Designing a Minibinder Against a Streptomyces ATPase Domain

A surface that sets positive charges beside exposed aromatic rings poses a double problem: a binder must cover the nonpolar patches without stranding the charged groups. Such a site lies on this target, a histidine kinase/HSP90-like ATPase domain-containing protein from Streptomyces. All structures and binding effects described here are computed, and none is measured.

Target sequence: MPSSADAATASPENHTGAHEVVTPLMTLRTEVEPAFEWIVAMMAGADVGSLARERVRSALMDGHWQGNLDKAARLADKLVDNAVNHGAAFPDGTITLRLMVDANTRELLIEVQDAFRDFPGFADVANQSGSVAGRPKGLWWVAYYKGRLSWGLKKNADGEVVGKKVQVILPAV

Starting binder, a helical minibinder of 82 residues: SEEELRYLATLNQEELSELEAKYLRQLEALHREVAAAKAAGMSPAQAADFERREDEIVDRLDRPSNESKKQEREEAAREQRQ

Predicted complex (target, then binder):
Amino acid sequence: MPSSADAATASPENHTGAHEVVTPLMTLRTEVEPAFEWIVAMMAGADVGSLARERVRSALMDGHWQGNLDKAARLADKLVDNAVNHGAAFPDGTITLRLMVDANTRELLIEVQDAFRDFPGFADVANQSGSVAGRPKGLWWVAYYKGRLSWGLKKNADGEVVGKKVQVILPAV
Amino acid sequence: SEEELRYLATLNQEELSELEAKYLRQLEALHREVAAAKAAGMSPAQAADFERREDEIVDRLDRPSNESKKQEREEAAREQRQ
Repeated sequence: MPSSADAATASPENHTGAHEVVTPLMTLRTEVEPAFEWIVAMMAGADVGSLARERVRSALMDGHWQGNLDKAARLADKLVDNAVNHGAAFPDGTITLRLMVDANTRELLIEVQDAFRDFPGFADVANQSGSVAGRPKGLWWVAYYKGRLSWGLKKNADGEVVGKKVQVILPAV
Repeated sequence: SEEELRYLATLNQEELSELEAKYLRQLEALHREVAAAKAAGMSPAQAADFERREDEIVDRLDRPSNESKKQEREEAAREQRQ
């Protein structure tokens, strides 16, 4: 089954330097077709997080994913808000939300694509404690739900970098 | 509810922060309870109950956090116009 060209071409150059903890982008490295895949473009607006939450719950219910739908929806909400607040919309005013269930592990991949070509502070965000002693802002929720955060560059068909992909892998259990 | 969201919109940053702190303390207390149950051999029924209670607290925490973030965005927008 063909994935989008973006998913197939997004081998992360962001993994070539000094090695922080690196989480491979699941979609970019697997040859196995997903058990479920769903993708939507969303207008980057103030209420996009709540809309993403509703859409993710519905899509995963229809796709019969076995994990906690509320956790997935909340993470999608926070990833989308991060793209709007700290990333950039594409020229058409949208960002992209993608869901994929790995056929082997049944883990959920939540991916948000935006037009900002960098993730400053990724290591701090990816390594932060999900403890309740910290303030629960933005992507703190990824650590709280024990998701695995990763990112890579998004390239168009000509190989030009047009943005980034931010991914969270959430276990089914 | 709509009524709760309207109420939250009337609060200033200090009031929203106090509400967040209240729910964070509840979540912290739940986590301590969960840790104790795990050490004692937590049953599946206990795990399900802890998850339900966690979800409730998280929902209550999320709303003032979202309102606080919304107010920050609105303030930043006003400052850029000046």

The binder's second helix lies against target Val132, Arg135, Pro136 and Tyr144. Its third helix covers target Trp141 and presents acidic side chains to Arg53, Lys71, Arg74 and Lys78. Each candidate is made from, and compared with, the best design so far, called the reference. Edited residues always belong to the binder, and their contact partners to the target.

The first candidate changes Glu20 to Arg and Leu27 to Gly. Glu20 forms a salt bridge with Arg135, while Leu27 rests on Val132 and Tyr144. Computed binding goes down sharply, and no reliable complex emerges. Arginine would face a like charge, and glycine both removes nonpolar surface and weakens helices, so either could be responsible.

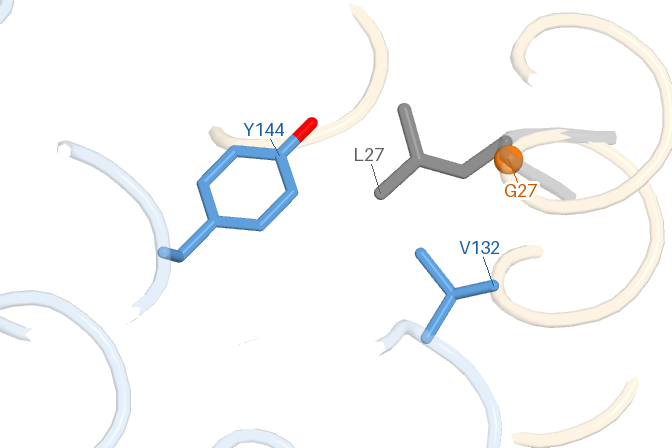
Leu27 to Gly, overlaid on the reference pose near target Val132 and Tyr144, with the old side chain gray, the new residue orange and target residues blue. These views use one predicted model apiece and draw its polar contacts as dashes; the description keeps to bonds found in a majority of the models.

Next come Ser17 to Gln and Asp62 to Glu. Ser17 grazes Arg135, and Asp62 pairs with Arg53, Arg74 and Lys78. This candidate outperforms in silico and becomes the reference. Gln17 lies against Arg135. Glu62 keeps the salt bridges and adds packing against Arg74, Lys78 and Trp141, although it nears the like-charged Asp77. Both longer side chains plausibly help by covering more surface.

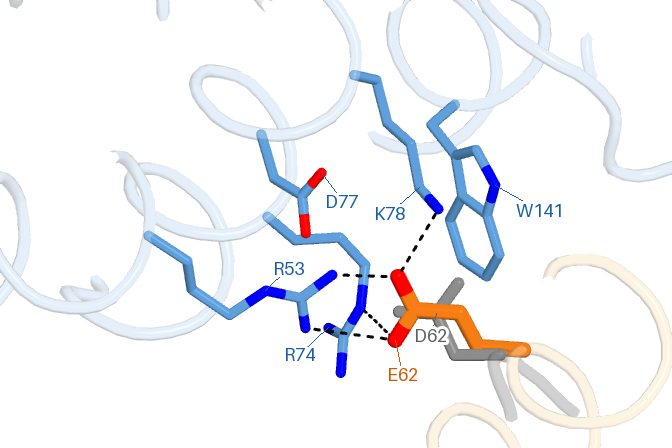
Asp62 to Glu among target Arg53, Arg74, Asp77, Lys78 and Trp141.

Glu20 to Met and Glu62 to Asn together replace the acids facing Arg135 and the basic cluster of Arg53, Arg74 and Lys78. Predicted affinity is much lower, and the binder's placement is uncertain. Neither new residue can form a salt bridge, which may explain the loss.

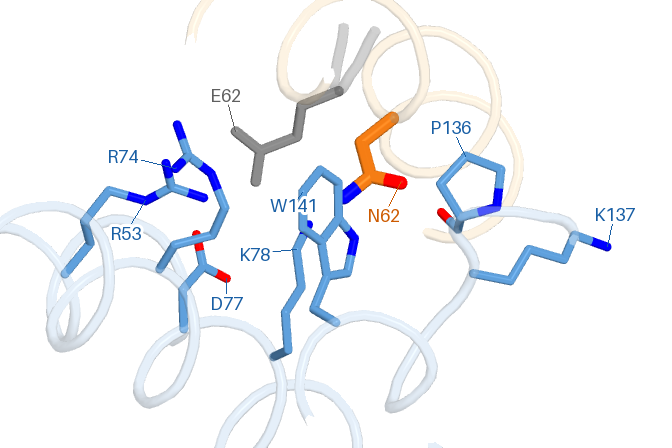
Glu62 to Asn, overlaid on the reference pose near target Arg53, Arg74 and Lys78.

Another candidate combines Val58 to Ile with Glu62 to Pro. Val58 sits against Arg74, Trp141 and Tyr144, a helical turn from Glu62 and its basic partners. The pair comes out far behind in the prediction, with no dependable docking. Proline removes the charge and interrupts helical hydrogen bonding, probably masking any effect of isoleucine.

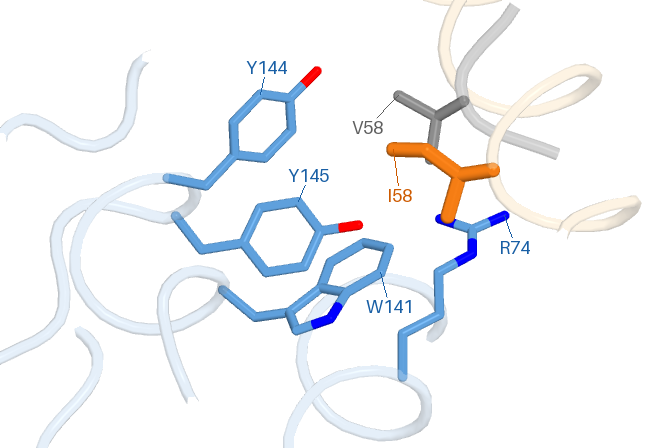
Val58 to Ile beside target Arg74, Trp141 and Tyr144.

The following edits are Leu24 to Ile, Leu27 to Phe and Arg73 to Lys. Leu24 covers Val132 and Pro136, Leu27 covers Val132 and Tyr144, and Arg73 pairs with Asp81 while touching Asn85. By the model, this candidate is much less likely to bind. Phe27 reaches Trp140, but Ile24 only brushes Pro136, and Lys73 trades its partners for Ala46. Binder Glu62 also loses contact with Trp141. The added ring apparently cannot offset the poorer fit elsewhere.

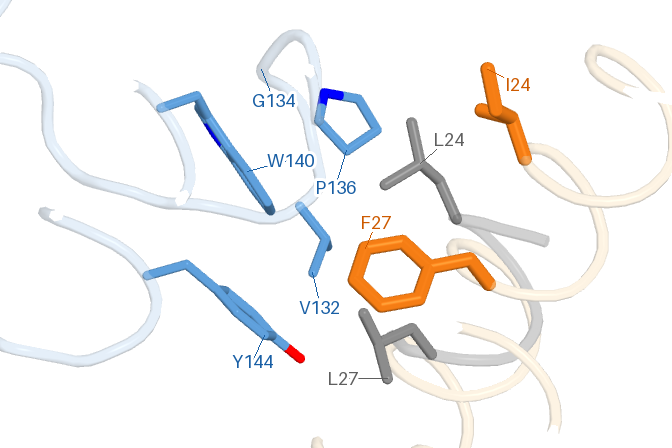
Leu27 to Phe and Leu24 to Ile near target Val132, Pro136, Trp140 and Tyr144.

Leu27 to Glu is then tried with Glu51 to Pro and Glu72 to Leu. The original residues supply, respectively, packing on Val132 and Tyr144, a hydrogen bond to Asn68 and a salt bridge to Lys137. The candidate underperforms heavily in silico and finds no convincing orientation. A charge on a nonpolar patch, a proline in a helix and a lost ion pair are all plausible causes.

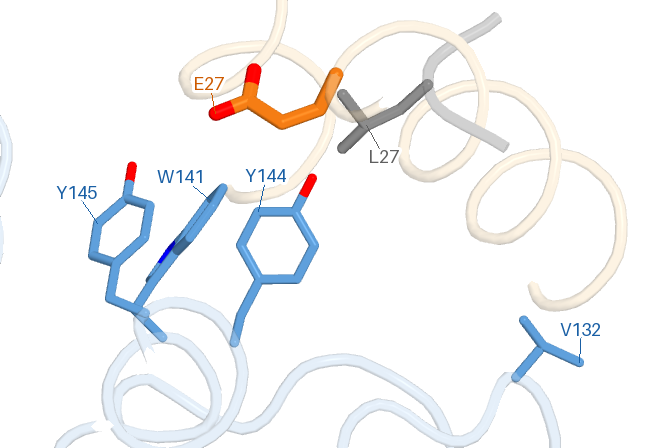
Leu27 to Glu near target Val132 and Tyr144.

Glu20 to Asp and Asp59 to Gly alter the salt-bridge partners of Arg135 and Arg74. Computed binding drops steeply. The shorter Asp20 scarcely reaches Arg135, and Gly59 makes no lasting contact. Binder Arg63 and Ser65 gain backbone hydrogen bonds, while the bonds from binder Glu51 to Asn68 and binder Asn66 to Lys78 disappear. This suggests that the third helix shifts, perhaps loosened by glycine.

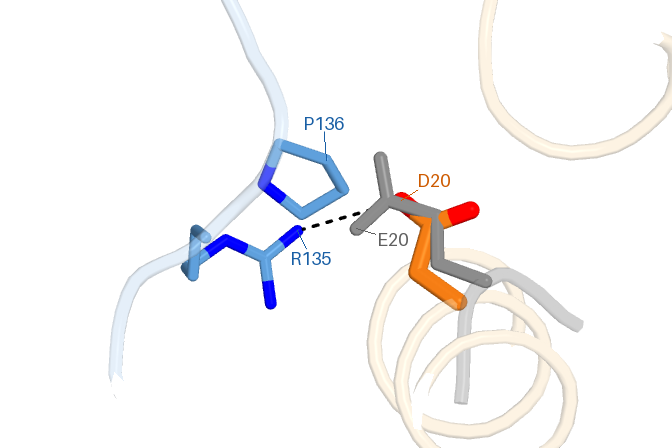
Glu20 to Asp beside target Arg135 and Pro136.

The next pairing is Leu27 to Met, at the Val132 and Tyr144 patch, and Arg73 to Tyr, at the contact with Asp81 and Asn85. It falls far behind in the prediction, without a trustworthy bound structure. Methionine is nonpolar but more flexible than leucine, and tyrosine gives up a salt bridge; their effects cannot be separated.

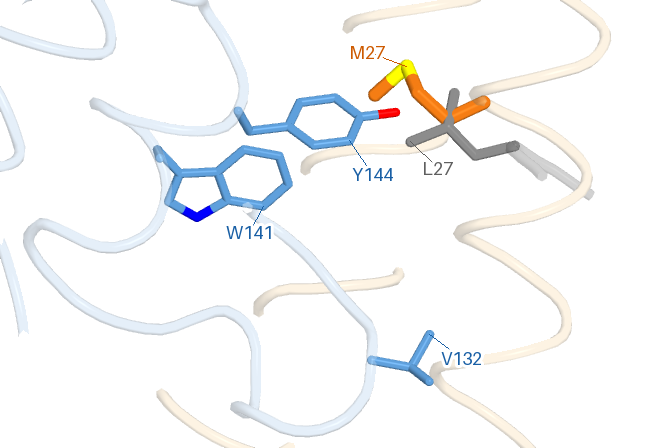
Leu27 to Met near target Val132, Trp141 and Tyr144.

Glu51 to Leu replaces a hydrogen-bond partner of Asn68, and Val58 to Phe enlarges the residue against Arg74, Trp141 and Tyr144. Predicted affinity is far lower, and the complex is poorly defined. Leucine cannot make that hydrogen bond, and a phenyl ring may be too bulky among these large target side chains.

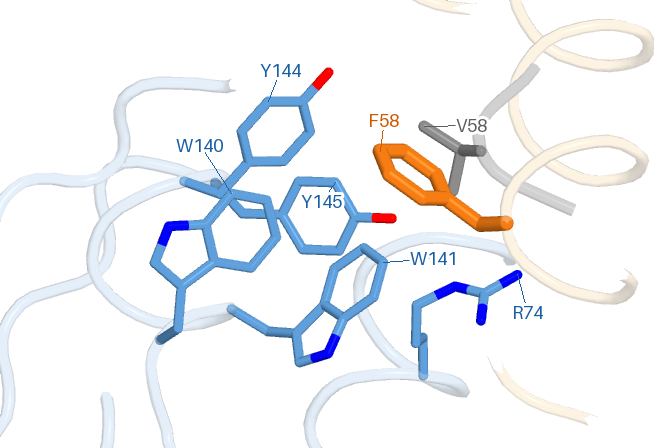
Val58 to Phe among target Arg74, Trp141 and Tyr144.

Glu20 to Met and Glu62 to Asn return, now with Glu28 to Lys. The original acids meet Arg135, the basic cluster and Val132, respectively. The candidate underperforms by a wide margin in silico, again with no settled placement. Lysine offers no rescue, consistent with a basic site disfavoring added positive charge, though the other edits gave this result without it.

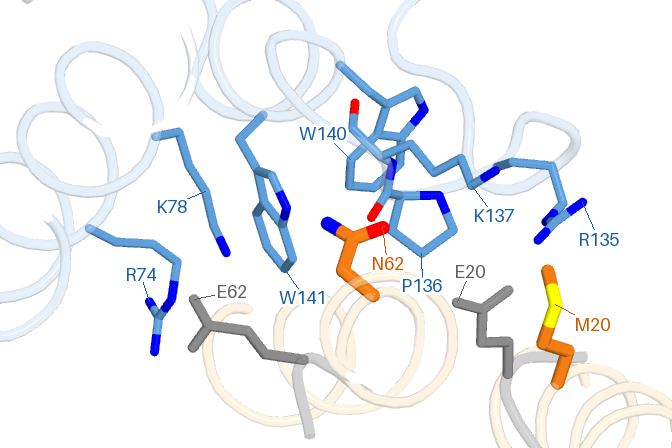
Glu62 to Asn and Glu20 to Met, overlaid on the reference pose near target Arg74, Lys78 and Arg135.

Leu24 to Val, Leu27 to Tyr and Glu54 to Tyr rework the leucines over Val132, Pro136 and Tyr144, along with an acid hydrogen-bonded to Tyr144. The model finds binding much less likely and cannot place the binder with confidence. Valine may fall short of its partners, while the new rings may crowd Tyr144.

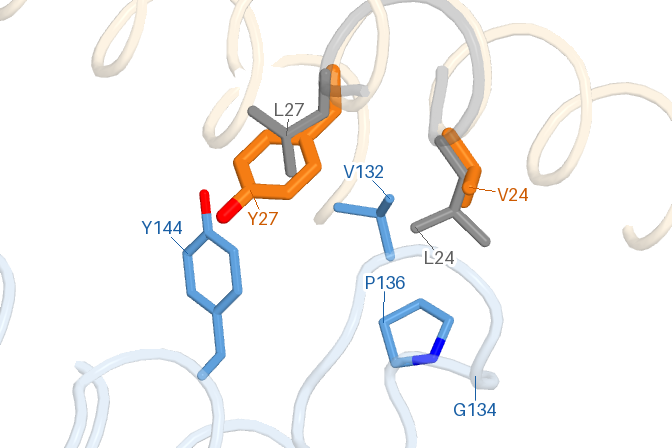
Leu27 to Tyr and Leu24 to Val, overlaid on the reference pose near target Val132, Pro136 and Tyr144.

Val58 to Ala and Lys69 to Ser shorten the residue against Arg74, Trp141 and Tyr144 and a lysine paired with Asp81. Computed binding goes up, making this the reference. Ala58 retains contact with Trp141, and Ser69 lightly touches Lys137. Binder Asp55 gains a hydrogen bond to Asn68, although the salt bridges to Asp81 are lost. Helix-favoring alanine may let the helix seat better, or removing a lysine may suit the basic surface.

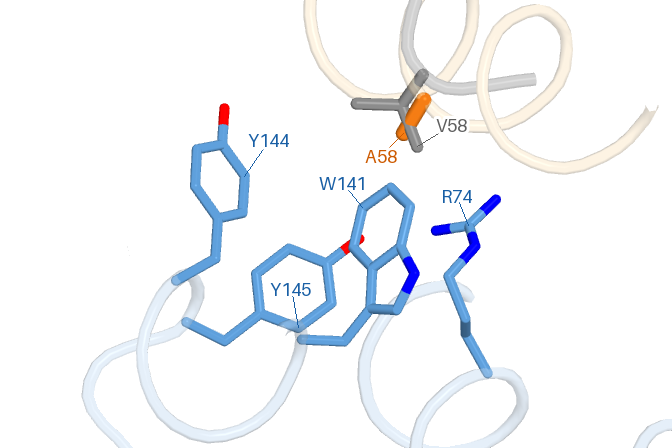
Val58 to Ala beside target Arg74, Trp141 and Tyr144.

Leu27 to Ile and Glu28 to Gln modify neighbors that both touch Val132, with Leu27 also on Tyr144. Predicted affinity is essentially unchanged, so the reference stands. Ile27 keeps only Tyr144, and Gln28 still meets Val132. Binder His31 loses its hydrogen bond to Tyr144, while binder Leu24 and Leu61 reach Trp140. The gains and losses seem to cancel.

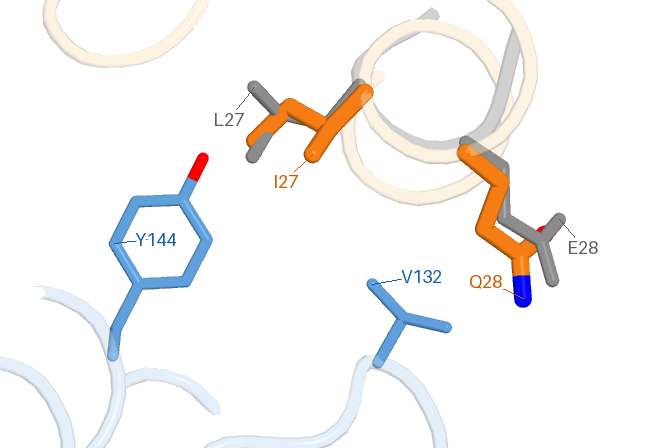
Leu27 to Ile and Glu28 to Gln near target Val132 and Tyr144.

Glu62 to Val and Glu72 to Leu put hydrocarbon in place of the acids paired with the basic cluster and Lys137. Computed binding goes down greatly, and no credible pose remains. The likely cost is leaving those target charges without partners.

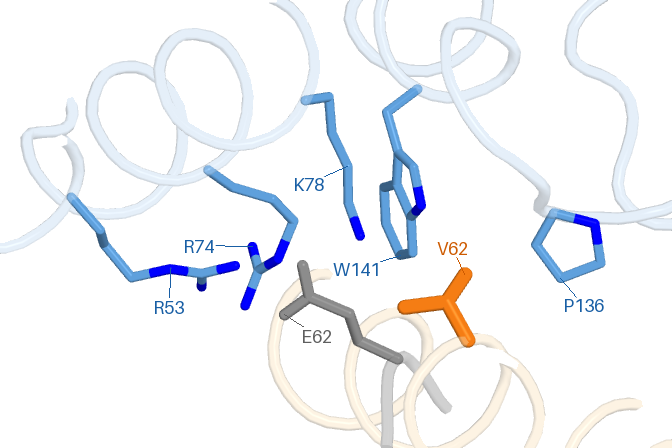
Glu62 to Val, overlaid on the reference pose near target Arg53, Arg74 and Lys78.

His31 to Ile accompanies Glu62 to Gly. His31 both packs against and hydrogen-bonds to Tyr144, while Glu62 holds the basic cluster. This candidate comes out far behind in the prediction, its binding mode unresolved. Every candidate lacking an acid at position 62 has fared similarly, implicating that charge, though each carries other edits.

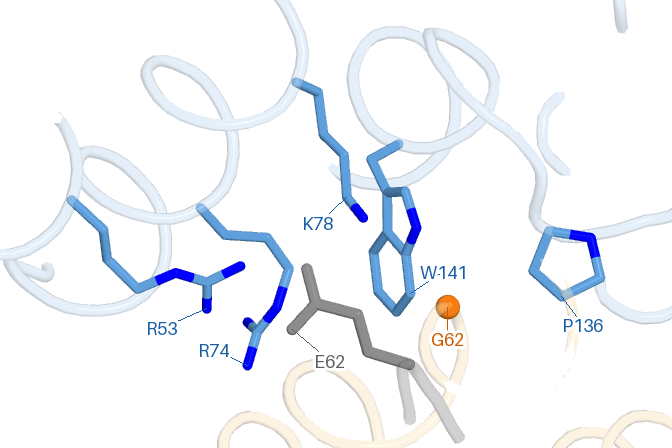
Glu62 to Gly, overlaid on the reference pose near target Arg53, Arg74 and Lys78.

A further candidate makes the edits Glu20 to Met, Ala45 to Glu and Asp55 to Met. Glu20 pairs with Arg135, Ala45 has no stable target contact, and Asp55 hydrogen-bonds to Asn68 but sits close to the acidic Asp70. Predicted affinity is higher, and the candidate becomes the reference. Met55 packs against Asp70, plausibly relieving repulsion, while Met20 only skims Pro136 and Glu45 stays clear of the target. Binder Leu61 gains contact with Trp140, and binder Glu62 with Trp141. The Arg135 salt bridge thus appears dispensable here, pointing to Asn62 as the likelier problem in earlier Met20 candidates.

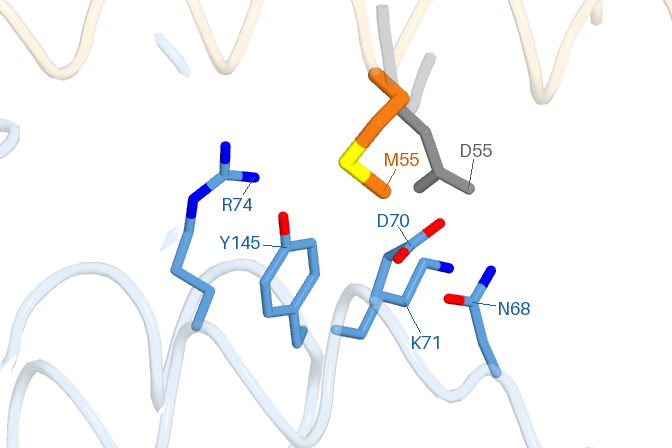
Asp55 to Met near target Asn68, Asp70, Lys71 and Arg74.

Met20 to Phe and Glu72 to Ser change a residue skimming Pro136 and the salt-bridge partner of Lys137. The candidate underperforms severely in silico. Phe20 settles onto Pro136, but Ser72 has no persistent contact. The lost ion pair is a reasonable suspect, since both Leu72 candidates also fared poorly, although the ring may contribute.

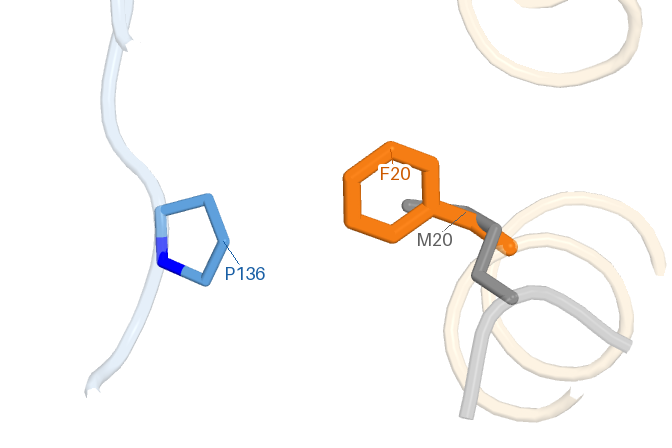
Met20 to Phe beside target Pro136.

The best design therefore carries Ser17 to Gln, Glu20 to Met, Ala45 to Glu, Asp55 to Met, Val58 to Ala, Asp62 to Glu and Lys69 to Ser. It has a confidently modelled interface and far outperforms the starting binder in silico.

Final binder: SEEELRYLATLNQEELQELMAKYLRQLEALHREVAAAKAAGMSPEQAADFERREMEIADRLERPSNESSKQEREEAAREQRQ

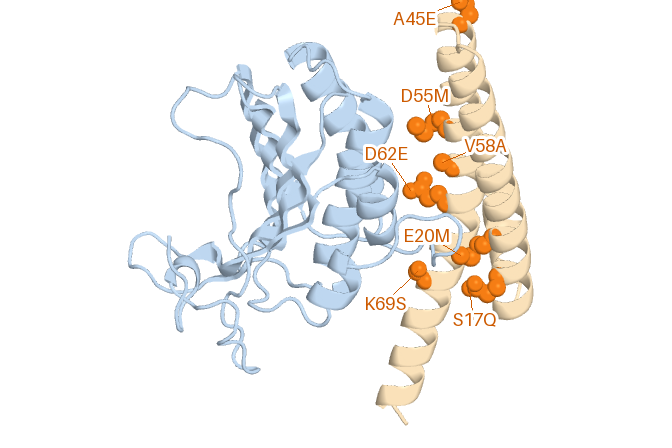
The final complex, with the target pale blue, the binder pale orange and side chains that differ from the start as orange spheres.

For this target, the predictions favor acids placed against specific basic residues: binder Glu62 at Arg53, Arg74 and Lys78, with Asp59 at Arg74, Glu51 at Lys71 and Glu72 at Lys137. They favor medium aliphatic side chains at binder positions 24, 27 and 61, covering target Val132, Pro136, Trp140, Trp141 and Tyr144, with binder His31 and Glu54 hydrogen-bonding to Tyr144. Binder position 58 does best with a small residue against Trp141, and position 55 with an uncharged one beside Asp70.

The predictions disfavor removing the acid at binder position 62 or 72, placing aromatic rings at 27 or 58, and introducing glycine or proline into the contacting helices. Because every edit was tested in combination, these preferences remain inferences from patterns across candidates.